# Computed Binder Variants Against an IS630 Family Transposase

The target is an IS630 family transposase from Bacteria.

Target sequence: MSLPTARLWFIDEFGVHLGMTRDYARAPRGKRAEAVERFETGANISVICALTLEGVQAPMMIEGAIDTSVLEQYVEHFLAPLLRPDDIVLWDNVAIHKNANVIARIQATGAQLEPLPAYSPDFDPIEECISKVKVFLRKIKADTMITLRRALKQAFAQVTKQDIRGWFQHSGYIIT

Starting binder: MKVLSIEVKTLSEVKKIVKELEEKKIPYKIFEDIDLESDEKEVDEDGDEVGTKYVVYVLEEEE

The predicted pose of the binder on its target:
Amino acid sequence: MSLPTARLWFIDEFGVHLGMTRDYARAPRGKRAEAVERFETGANISVICALTLEGVQAPMMIEGAIDTSVLEQYVEHFLAPLLRPDDIVLWDNVAIHKNANVIARIQATGAQLEPLPAYSPDFDPIEECISKVKVFLRKIKADTMITLRRALKQAFAQVTKQDIRGWFQHSGYIIT
Amino acid sequence: MKVLSIEVKTLSEVKKIVKELEEKKIPYKIFEDIDLESDEKEVDEDGDEVGTKYVVYVLEEEE
Repeated sequence: MSLPTARLWFIDEFGVHLGMTRDYARAPRGKRAEAVERFETGANISVICALTLEGVQAPMMIEGAIDTSVLEQYVEHFLAPLLRPDDIVLWDNVAIHKNANVIARIQATGAQLEPLPAYSPDFDPIEECISKVKVFLRKIKADTMITLRRALKQAFAQVTKQDIRGWFQHSGYIIT
Repeated sequence: MKVLSIEVKTLSEVKKIVKELEEKKIPYKIFEDIDLESDEKEVDEDGDEVGTKYVVYVLEEEE
């Protein structure tokens, strides 16, 4: 019974800035001492990760933007090695669904790449997961790739199985 | 365009590859695993943190 729910992989990406751990939107009105200094720093770092009922999986970080080549390398080196026959990969990314190399690589594992269902609620579970991670990251000063990786590891560790089950149910996925 | 990726397990290995690529002015990207399984940091003989996986992606065109 649990196999069908454990076979859903929600993939998504998000960005972070090195040296930024605050909500700048709350600060621009003149409350900006040390926070302003951090707002204007650092390289853009992109993170791709997966969420299953077992937890966060295949988290990867890279400096810069995510383009087609980054998506292909993520699938080849981080995601596909973990996929099993009959797994379902749900990824709300137009470019990935048009990428024949990615589709073929996922299918070679016996898994399927699917768009998010049209009847899904407004959010998928990984969006709620990423929101929690970002809230945690705002509490930590991370100004190098090493300290950022450590902070992300700590942030992902805050994600509990109770959280995940709630997010799956909230997004309309049945858990047994 | 032909794309090469090189998977290594240590930052020291990454640094050696990157040094050669930069000397030859070949662009690259580095993918880092966020190792959720390890609780302790290991270091190599140069004192660099050992990760579980790095991928050096070489941005060059092969014929």

Structures and outcomes alike are computed here: each ranking rests on a predicted interface, not a measured affinity.

## Strand 1 and the Loop After Strand 2

How would E7D + L36K change the interaction with the target? In the starting design, the first incumbent, the binder's Glu7 on strand 1 hydrogen-bonds to the target's His77. Its Leu36, in the loop, lies against the target's Val56, Pro59, Lys153 and Phe156.

Result: The pair is predicted to weaken it, and the incumbent stays. The model no longer places the binder with confidence. A likely reason is that Lys36 puts a positive charge among greasy residues and beside the target's own Lys153, but the two mutations are not separated.

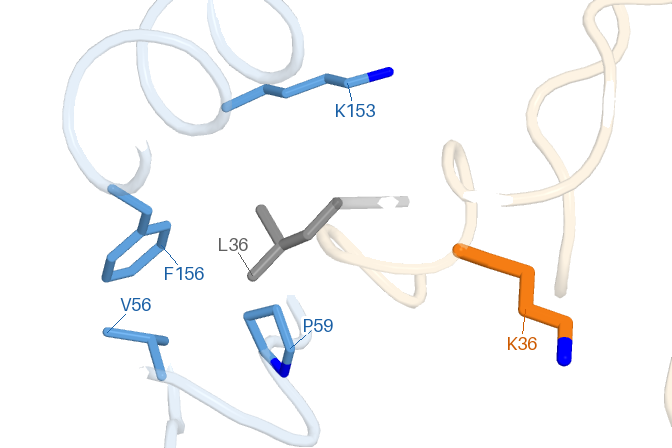
Close-up of L36K laid onto the earlier design's pose, with the old side chain gray, the new one orange, and the target's Val56, Pro59, Lys153 and Phe156 blue. These views use one predicted model apiece and draw its polar contacts as dashes; the text goes by what most predictions agree on, which may be fewer bonds.

How should the D39G variant be ranked against the incumbent in binding the target? The binder's Asp39 sits in the same loop and makes only marginal contact with the target's Lys153.

Result: Level with the incumbent, by prediction, so the mutation is not carried forward. Gly39 has no lasting contact with the target. Little was there to lose, which probably explains the tie.

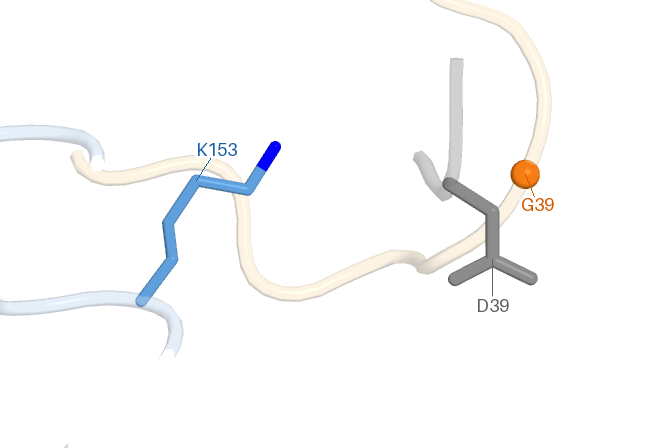
Close-up of D39G, with the target's Lys153.

## Along Strand 2

A colleague asks for a check: is the D33I version a better binder than the incumbent? The binder's Asp33, on strand 2, rests against the target's Phe78, a helix residue.

Result: No, it is predicted to be the poorer binder, and Asp33 stays. The variant has no reliably modelled pose. Ile offers more greasy surface to Phe78, so hydrophobic matching alone doesn't account for the result; perhaps this spot prefers a polar side chain.

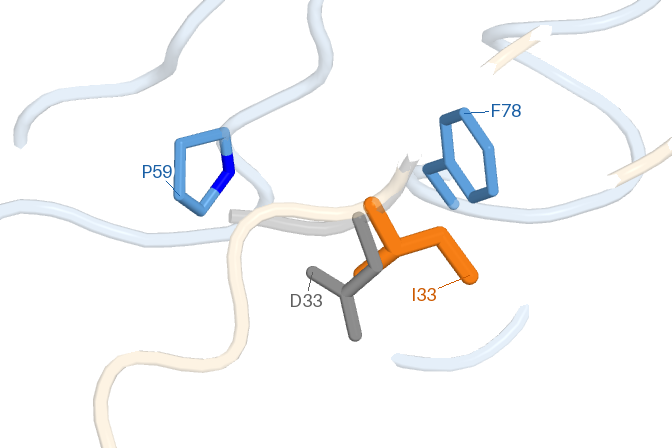
Close-up of D33I, with the target's Pro59 and Phe78.

What is the likely effect of I30N + D39E? The binder's Ile30, on strand 2, only grazes the target's Met61, Ile62 and Glu63. Asp39 has its slight contact with the target's Lys153.

Result: Likely a loss in predicted binding; the incumbent stays. Confidence in the pose disappears. Asn30 swaps a greasy side chain for a polar one, which may matter, but the variant can't say which mutation is responsible.

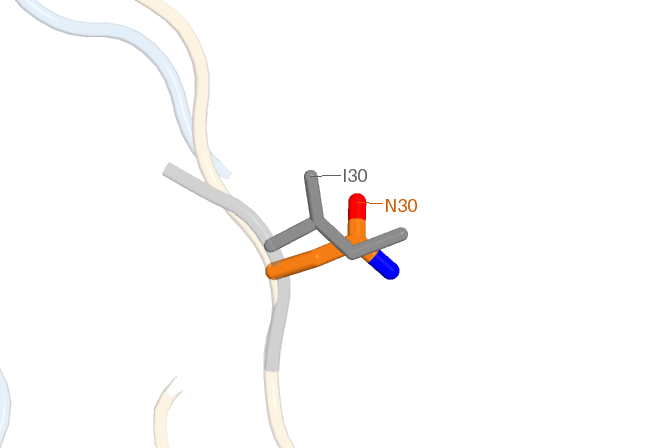
Close-up of I30N, where no target residue is close enough to be drawn.

Does F31N damage binding to the target? The binder's Phe31, in the middle of strand 2, is buried against the target's Met60, Ile62, Val70, Gln73 and Phe78.

Result: It does; predicted binding suffers badly, and Phe31 stays. The binder can no longer be placed with confidence. This mutation stands alone, so the loss is its own: a small polar Asn probably can't replace a large hydrophobic side chain in a largely greasy pocket.

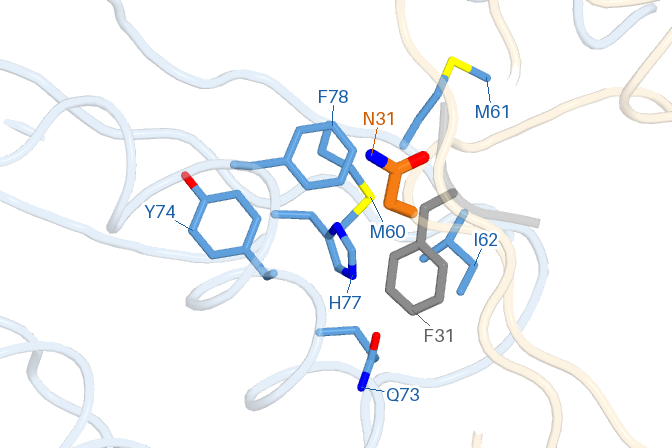
Close-up of F31N laid onto the earlier design's pose, with the target's Met60, Met61, Ile62, Gln73, Tyr74, His77 and Phe78.

## Strand 3 and the Nearby Loop

How would Y57R change the interaction with the target? The binder's Tyr57, on strand 3, lies against the target's Ser69 and Gln73.

Result: It is predicted to weaken it, and Tyr57 stays. Arg57 keeps both contacts and even adds a hydrogen bond to the target's Ser69. Elsewhere, though, the binder's Ser5 loses its hydrogen bond to the target's His77, and its Ile34 loses contact with the target's Phe156. The local contacts don't explain the drop; those distant losses may.

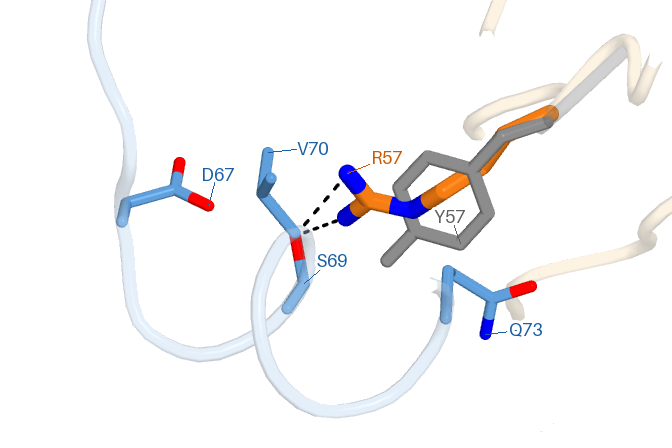
Close-up of Y57R, with the target's Asp67, Ser69, Val70 and Gln73.

How should the K41E + Y54Q variant be ranked against the incumbent in binding the target? The binder's Lys41, in the loop, has no lasting target contact. Its Tyr54, on strand 3, lightly touches the target's Arg149.

Result: Below the incumbent, by prediction; neither mutation is kept. Both positions touch the target as little as before. The one recorded loss is the hydrogen bond from the binder's Ser5 to the target's His77, so the contacts leave the result mostly unexplained.

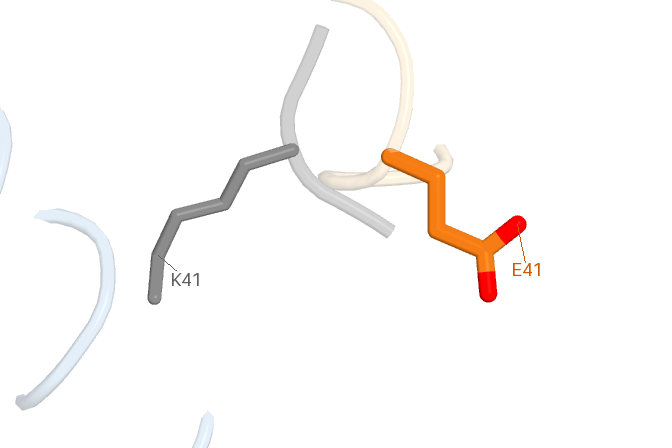
Close-up of K41E with the old binder laid onto the new pose, where no target residue is close enough to be drawn.

## Strand 2 and Its Neighbors

Another check: is the F31L + I34Y version a better binder than the incumbent? Phe31 fills the pocket described above. The binder's Ile34, just past it, pairs backbone to backbone with the target's Pro59 and nestles among Pro59, Met60, Met61, Arg149, Leu152, Lys153 and Phe156.

Result: No, it is predicted to be poorer, and the incumbent stays. The pose becomes uncertain. Tyr is bulkier than Ile and may not fit so enclosed a site, but Leu31 changes too, so the blame can't be assigned.

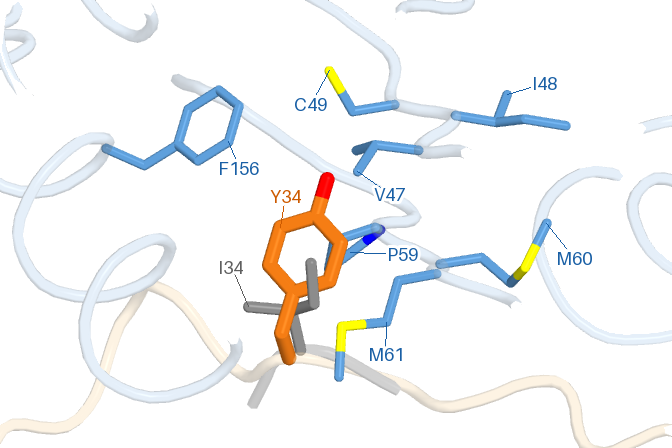
Close-up of I34Y, with the target's Val47, Ile48, Cys49, Pro59, Met60, Met61 and Phe156.

What is the likely effect of D35E + Y54E? The backbone of the binder's Asp35, in the loop, hydrogen-bonds to the target's Lys153, while Tyr54 lightly touches the target's Arg149.

Result: Likely a loss in predicted binding; the incumbent stays. Glu54 forms a salt bridge with the target's Arg149, as opposite charges allow. But Glu35 keeps only a glancing contact with Lys153, the binder's Ser5 loses its hydrogen bond to the target's Gln73, and its Lys53 loses its contacts with the target's His77 and Phe78. The new salt bridge apparently doesn't repay these losses.

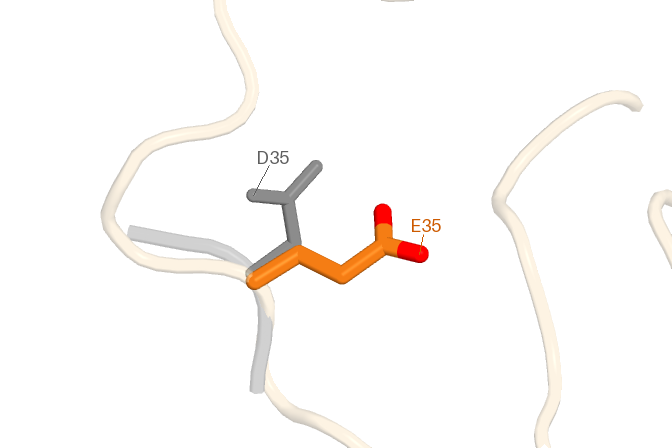
Close-up of D35E, where no target residue is close enough to be drawn.

Does S5D + F31H damage binding to the target? The binder's Ser5, on strand 1, hydrogen-bonds to the target's Gln73 and His77 and rests against His77. Phe31 still occupies its pocket.

Result: It does; predicted binding suffers badly, and both old residues stay. No trustworthy pose remains. His31 is aromatic but more polar than Phe, which may suit the greasy pocket poorly; the part played by Asp5 is unknown.

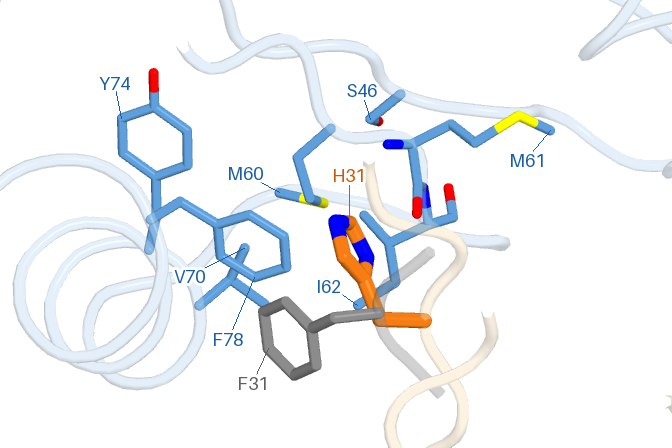
Close-up of F31H laid onto the earlier design's pose, with the target's Ser46, Met60, Met61, Ile62, Val70, Tyr74 and Phe78.

## Around the Target's Phe78

How would D33Q + K53F change the interaction with the target? Asp33 lies against the target's Phe78. The binder's Lys53, on strand 3, also meets Phe78, and its side chain hydrogen-bonds to the backbone of the target's His77.

Result: The pair is predicted to strengthen it, and both mutations are carried forward in a new incumbent. Gln33 still covers Phe78, now without a charge, while Phe53 only skims the target's Arg149. Elsewhere, the binder's Glu42 gains a salt bridge with the target's Arg150, the backbone of its Val50 hydrogen-bonds to Arg149, and its Tyr54 replaces Val55 against His77. Ser5 loses its hydrogen bond to Gln73. The added contacts near the two arginines may explain the gain, which belongs to the pair.

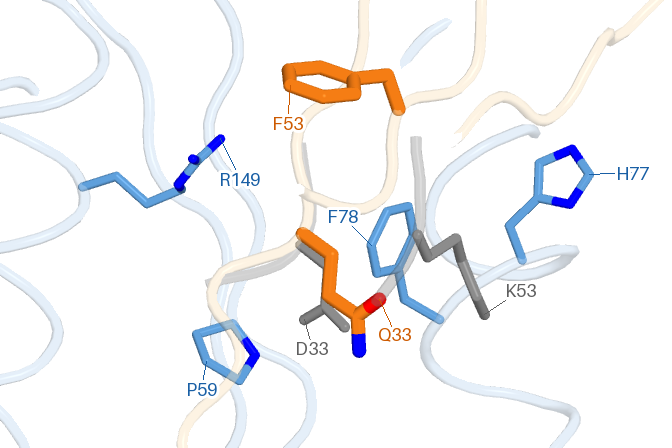
Close-up of D33Q and K53F, with the target's Pro59, His77, Phe78 and Arg149.

How should the Q33I + Y57F variant be ranked against the incumbent in binding the target? Gln33 lies against the target's Phe78; in this incumbent, Tyr57 has no steady target contact.

Result: Far below the incumbent, by prediction, so neither mutation is kept. The pose is lost. Ile33 also did poorly alone in the earlier background, which makes it a suspect, though Phe57 isn't cleared.

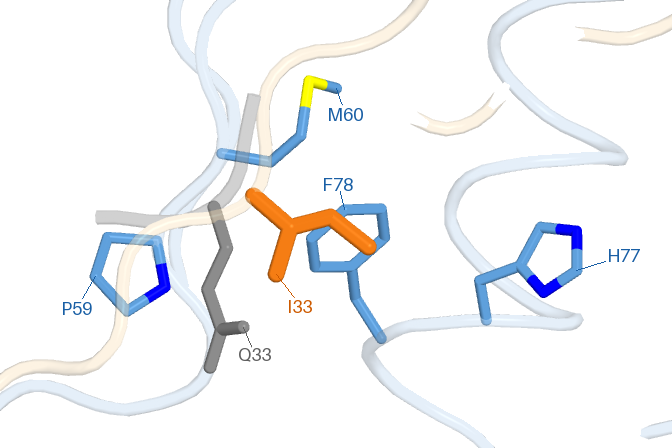
Close-up of Q33I laid onto the earlier design's pose, with the target's Pro59, Met60, His77 and Phe78.

One more check: is the Q33L version a better binder than the incumbent? Gln33 again starts against the target's Phe78.

Result: No, it is predicted to be much poorer, and Gln33 stays. Leu33 actually touches more of the target: Met60, Ile62 and Phe78. Yet the whole pose shifts, and the binder's Lys29 loses contact with the target's Ile62 and Val70, while Ser5 loses its hydrogen bond to His77. Perhaps a greasy side chain here favors a different, poorer placement.

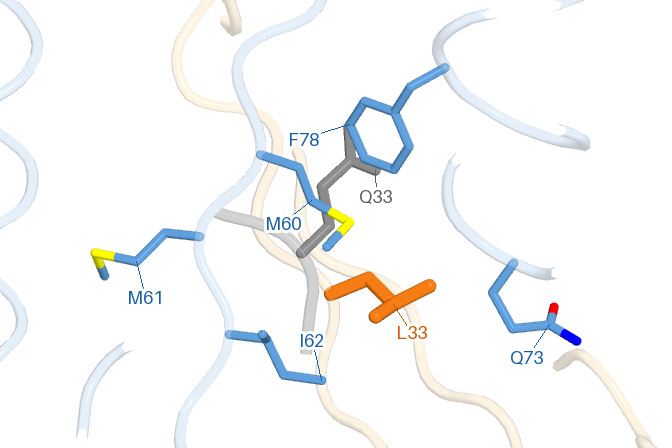
Close-up of Q33L with the old binder laid onto the new pose, with the target's Met60, Met61, Ile62, Gln73 and Phe78.

What is the likely effect of F31M? Phe31 is packed among the target's Met60, Ile62, Val70, Gln73 and Phe78.

Result: Likely a gain in predicted binding; F31M joins D33Q and K53F in the new incumbent. Met31 keeps all those neighbors except Ile62. The binder's Val3 now reaches the target's Ser69 and Gln73, and Ser5 regains its hydrogen bond to Gln73, while Lys29 gives up one to Ser69. Met is hydrophobic and flexible, so it probably fills the pocket while letting strand 1 settle closer.

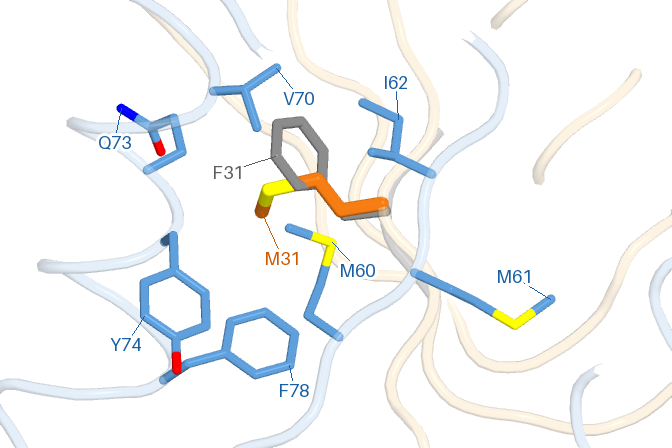
Close-up of F31M, with the target's Met60, Met61, Ile62, Val70, Gln73, Tyr74 and Phe78.

## Around the Target's Arg149

Does E32Q + E49W damage binding to the target? The binder's Glu32, on strand 2, pairs backbone to backbone with the target's Met61 and forms a salt bridge with Arg149. Its Glu49, in the loop, forms another with Arg149 and touches Ile146.

Result: It does; predicted binding suffers, and both glutamates stay. Gln32 keeps the backbone pairing but has only a hydrogen bond to Arg149, and Trp49 lies against Arg149 and Arg150. Losing two negative charges beside these arginines is the likely cost, though the shares can't be split.

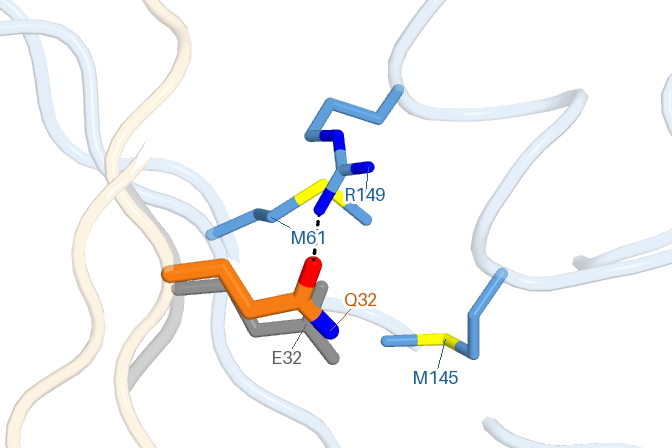
Close-up of E32Q, with the target's Met61, Met145 and Arg149.

How would I34Y + E49K change the interaction with the target? Ile34 pairs with the target's Pro59 and sits among Pro59, Met60, Met61, Leu152 and Lys153. Glu49 holds its salt bridge with Arg149.

Result: The pair is predicted to weaken it greatly, and the incumbent stays. The pose can't be modelled with confidence. Lys49 would set positive charge against positive charge, and Tyr34 may be too bulky; either or both could be at fault.

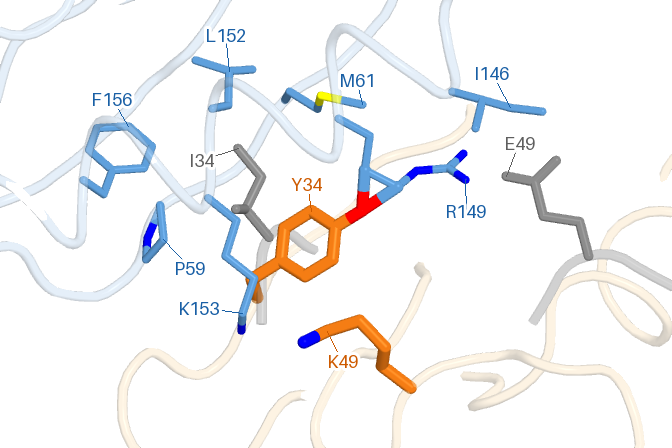
Close-up of I34Y and E49K, with the target's Pro59, Met61, Ile146, Arg149, Leu152, Lys153 and Phe156.

## The Final Design

The best design overall is the starting binder with F31M + D33Q + K53F. It ranks far above the start by prediction, and its modelled interface is confident.

Final binder: MKVLSIEVKTLSEVKKIVKELEEKKIPYKIMEQIDLESDEKEVDEDGDEVGTFYVVYVLEEEE

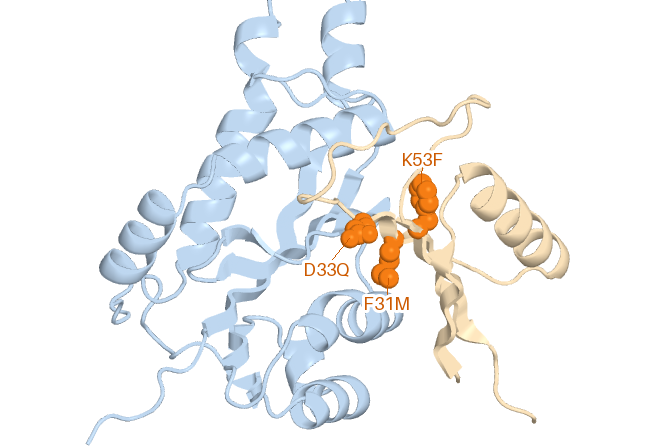
The whole final complex, with the target pale blue, the binder pale orange, and the side chains that differ from the start shown as orange spheres.

## What This Target Wants From a Binder

The predictions favor a hydrophobic side chain at position 31, set among the target's Met60, Val70 and Phe78. Met does better than Phe, and Asn fails badly alone. His and Leu were tried only alongside other mutations, so their verdicts are less certain.

At position 33, polar Gln is favored against the target's Phe78, though it arrived together with K53F. Avoid Ile and Leu: each did poorly as a single mutation, even though Leu made more contacts.

At position 34, keep Ile, which fits between the target's Pro59 and Leu152. Tyr appeared in two losing pairs, so the warning is strong but not isolated. Leu36 likewise suits its greasy surroundings, and Lys there is suspect.

Near the target's Arg149 and Arg150, the predictions favor acidic side chains at positions 32, 42 and 49. Variants that removed the charge at 49 lost, always with a partner mutation. Still, an extra salt bridge is no guarantee, as Glu54 showed in its pair. Lys29 offers the opposite match, to the target's Asp67.

Ser5 is worth preserving for its hydrogen bonds to the target's Gln73 and His77. Position 39 looks tolerant of Gly. The broader lesson is to judge a mutation by whether the whole pose holds, not by the contacts it adds locally.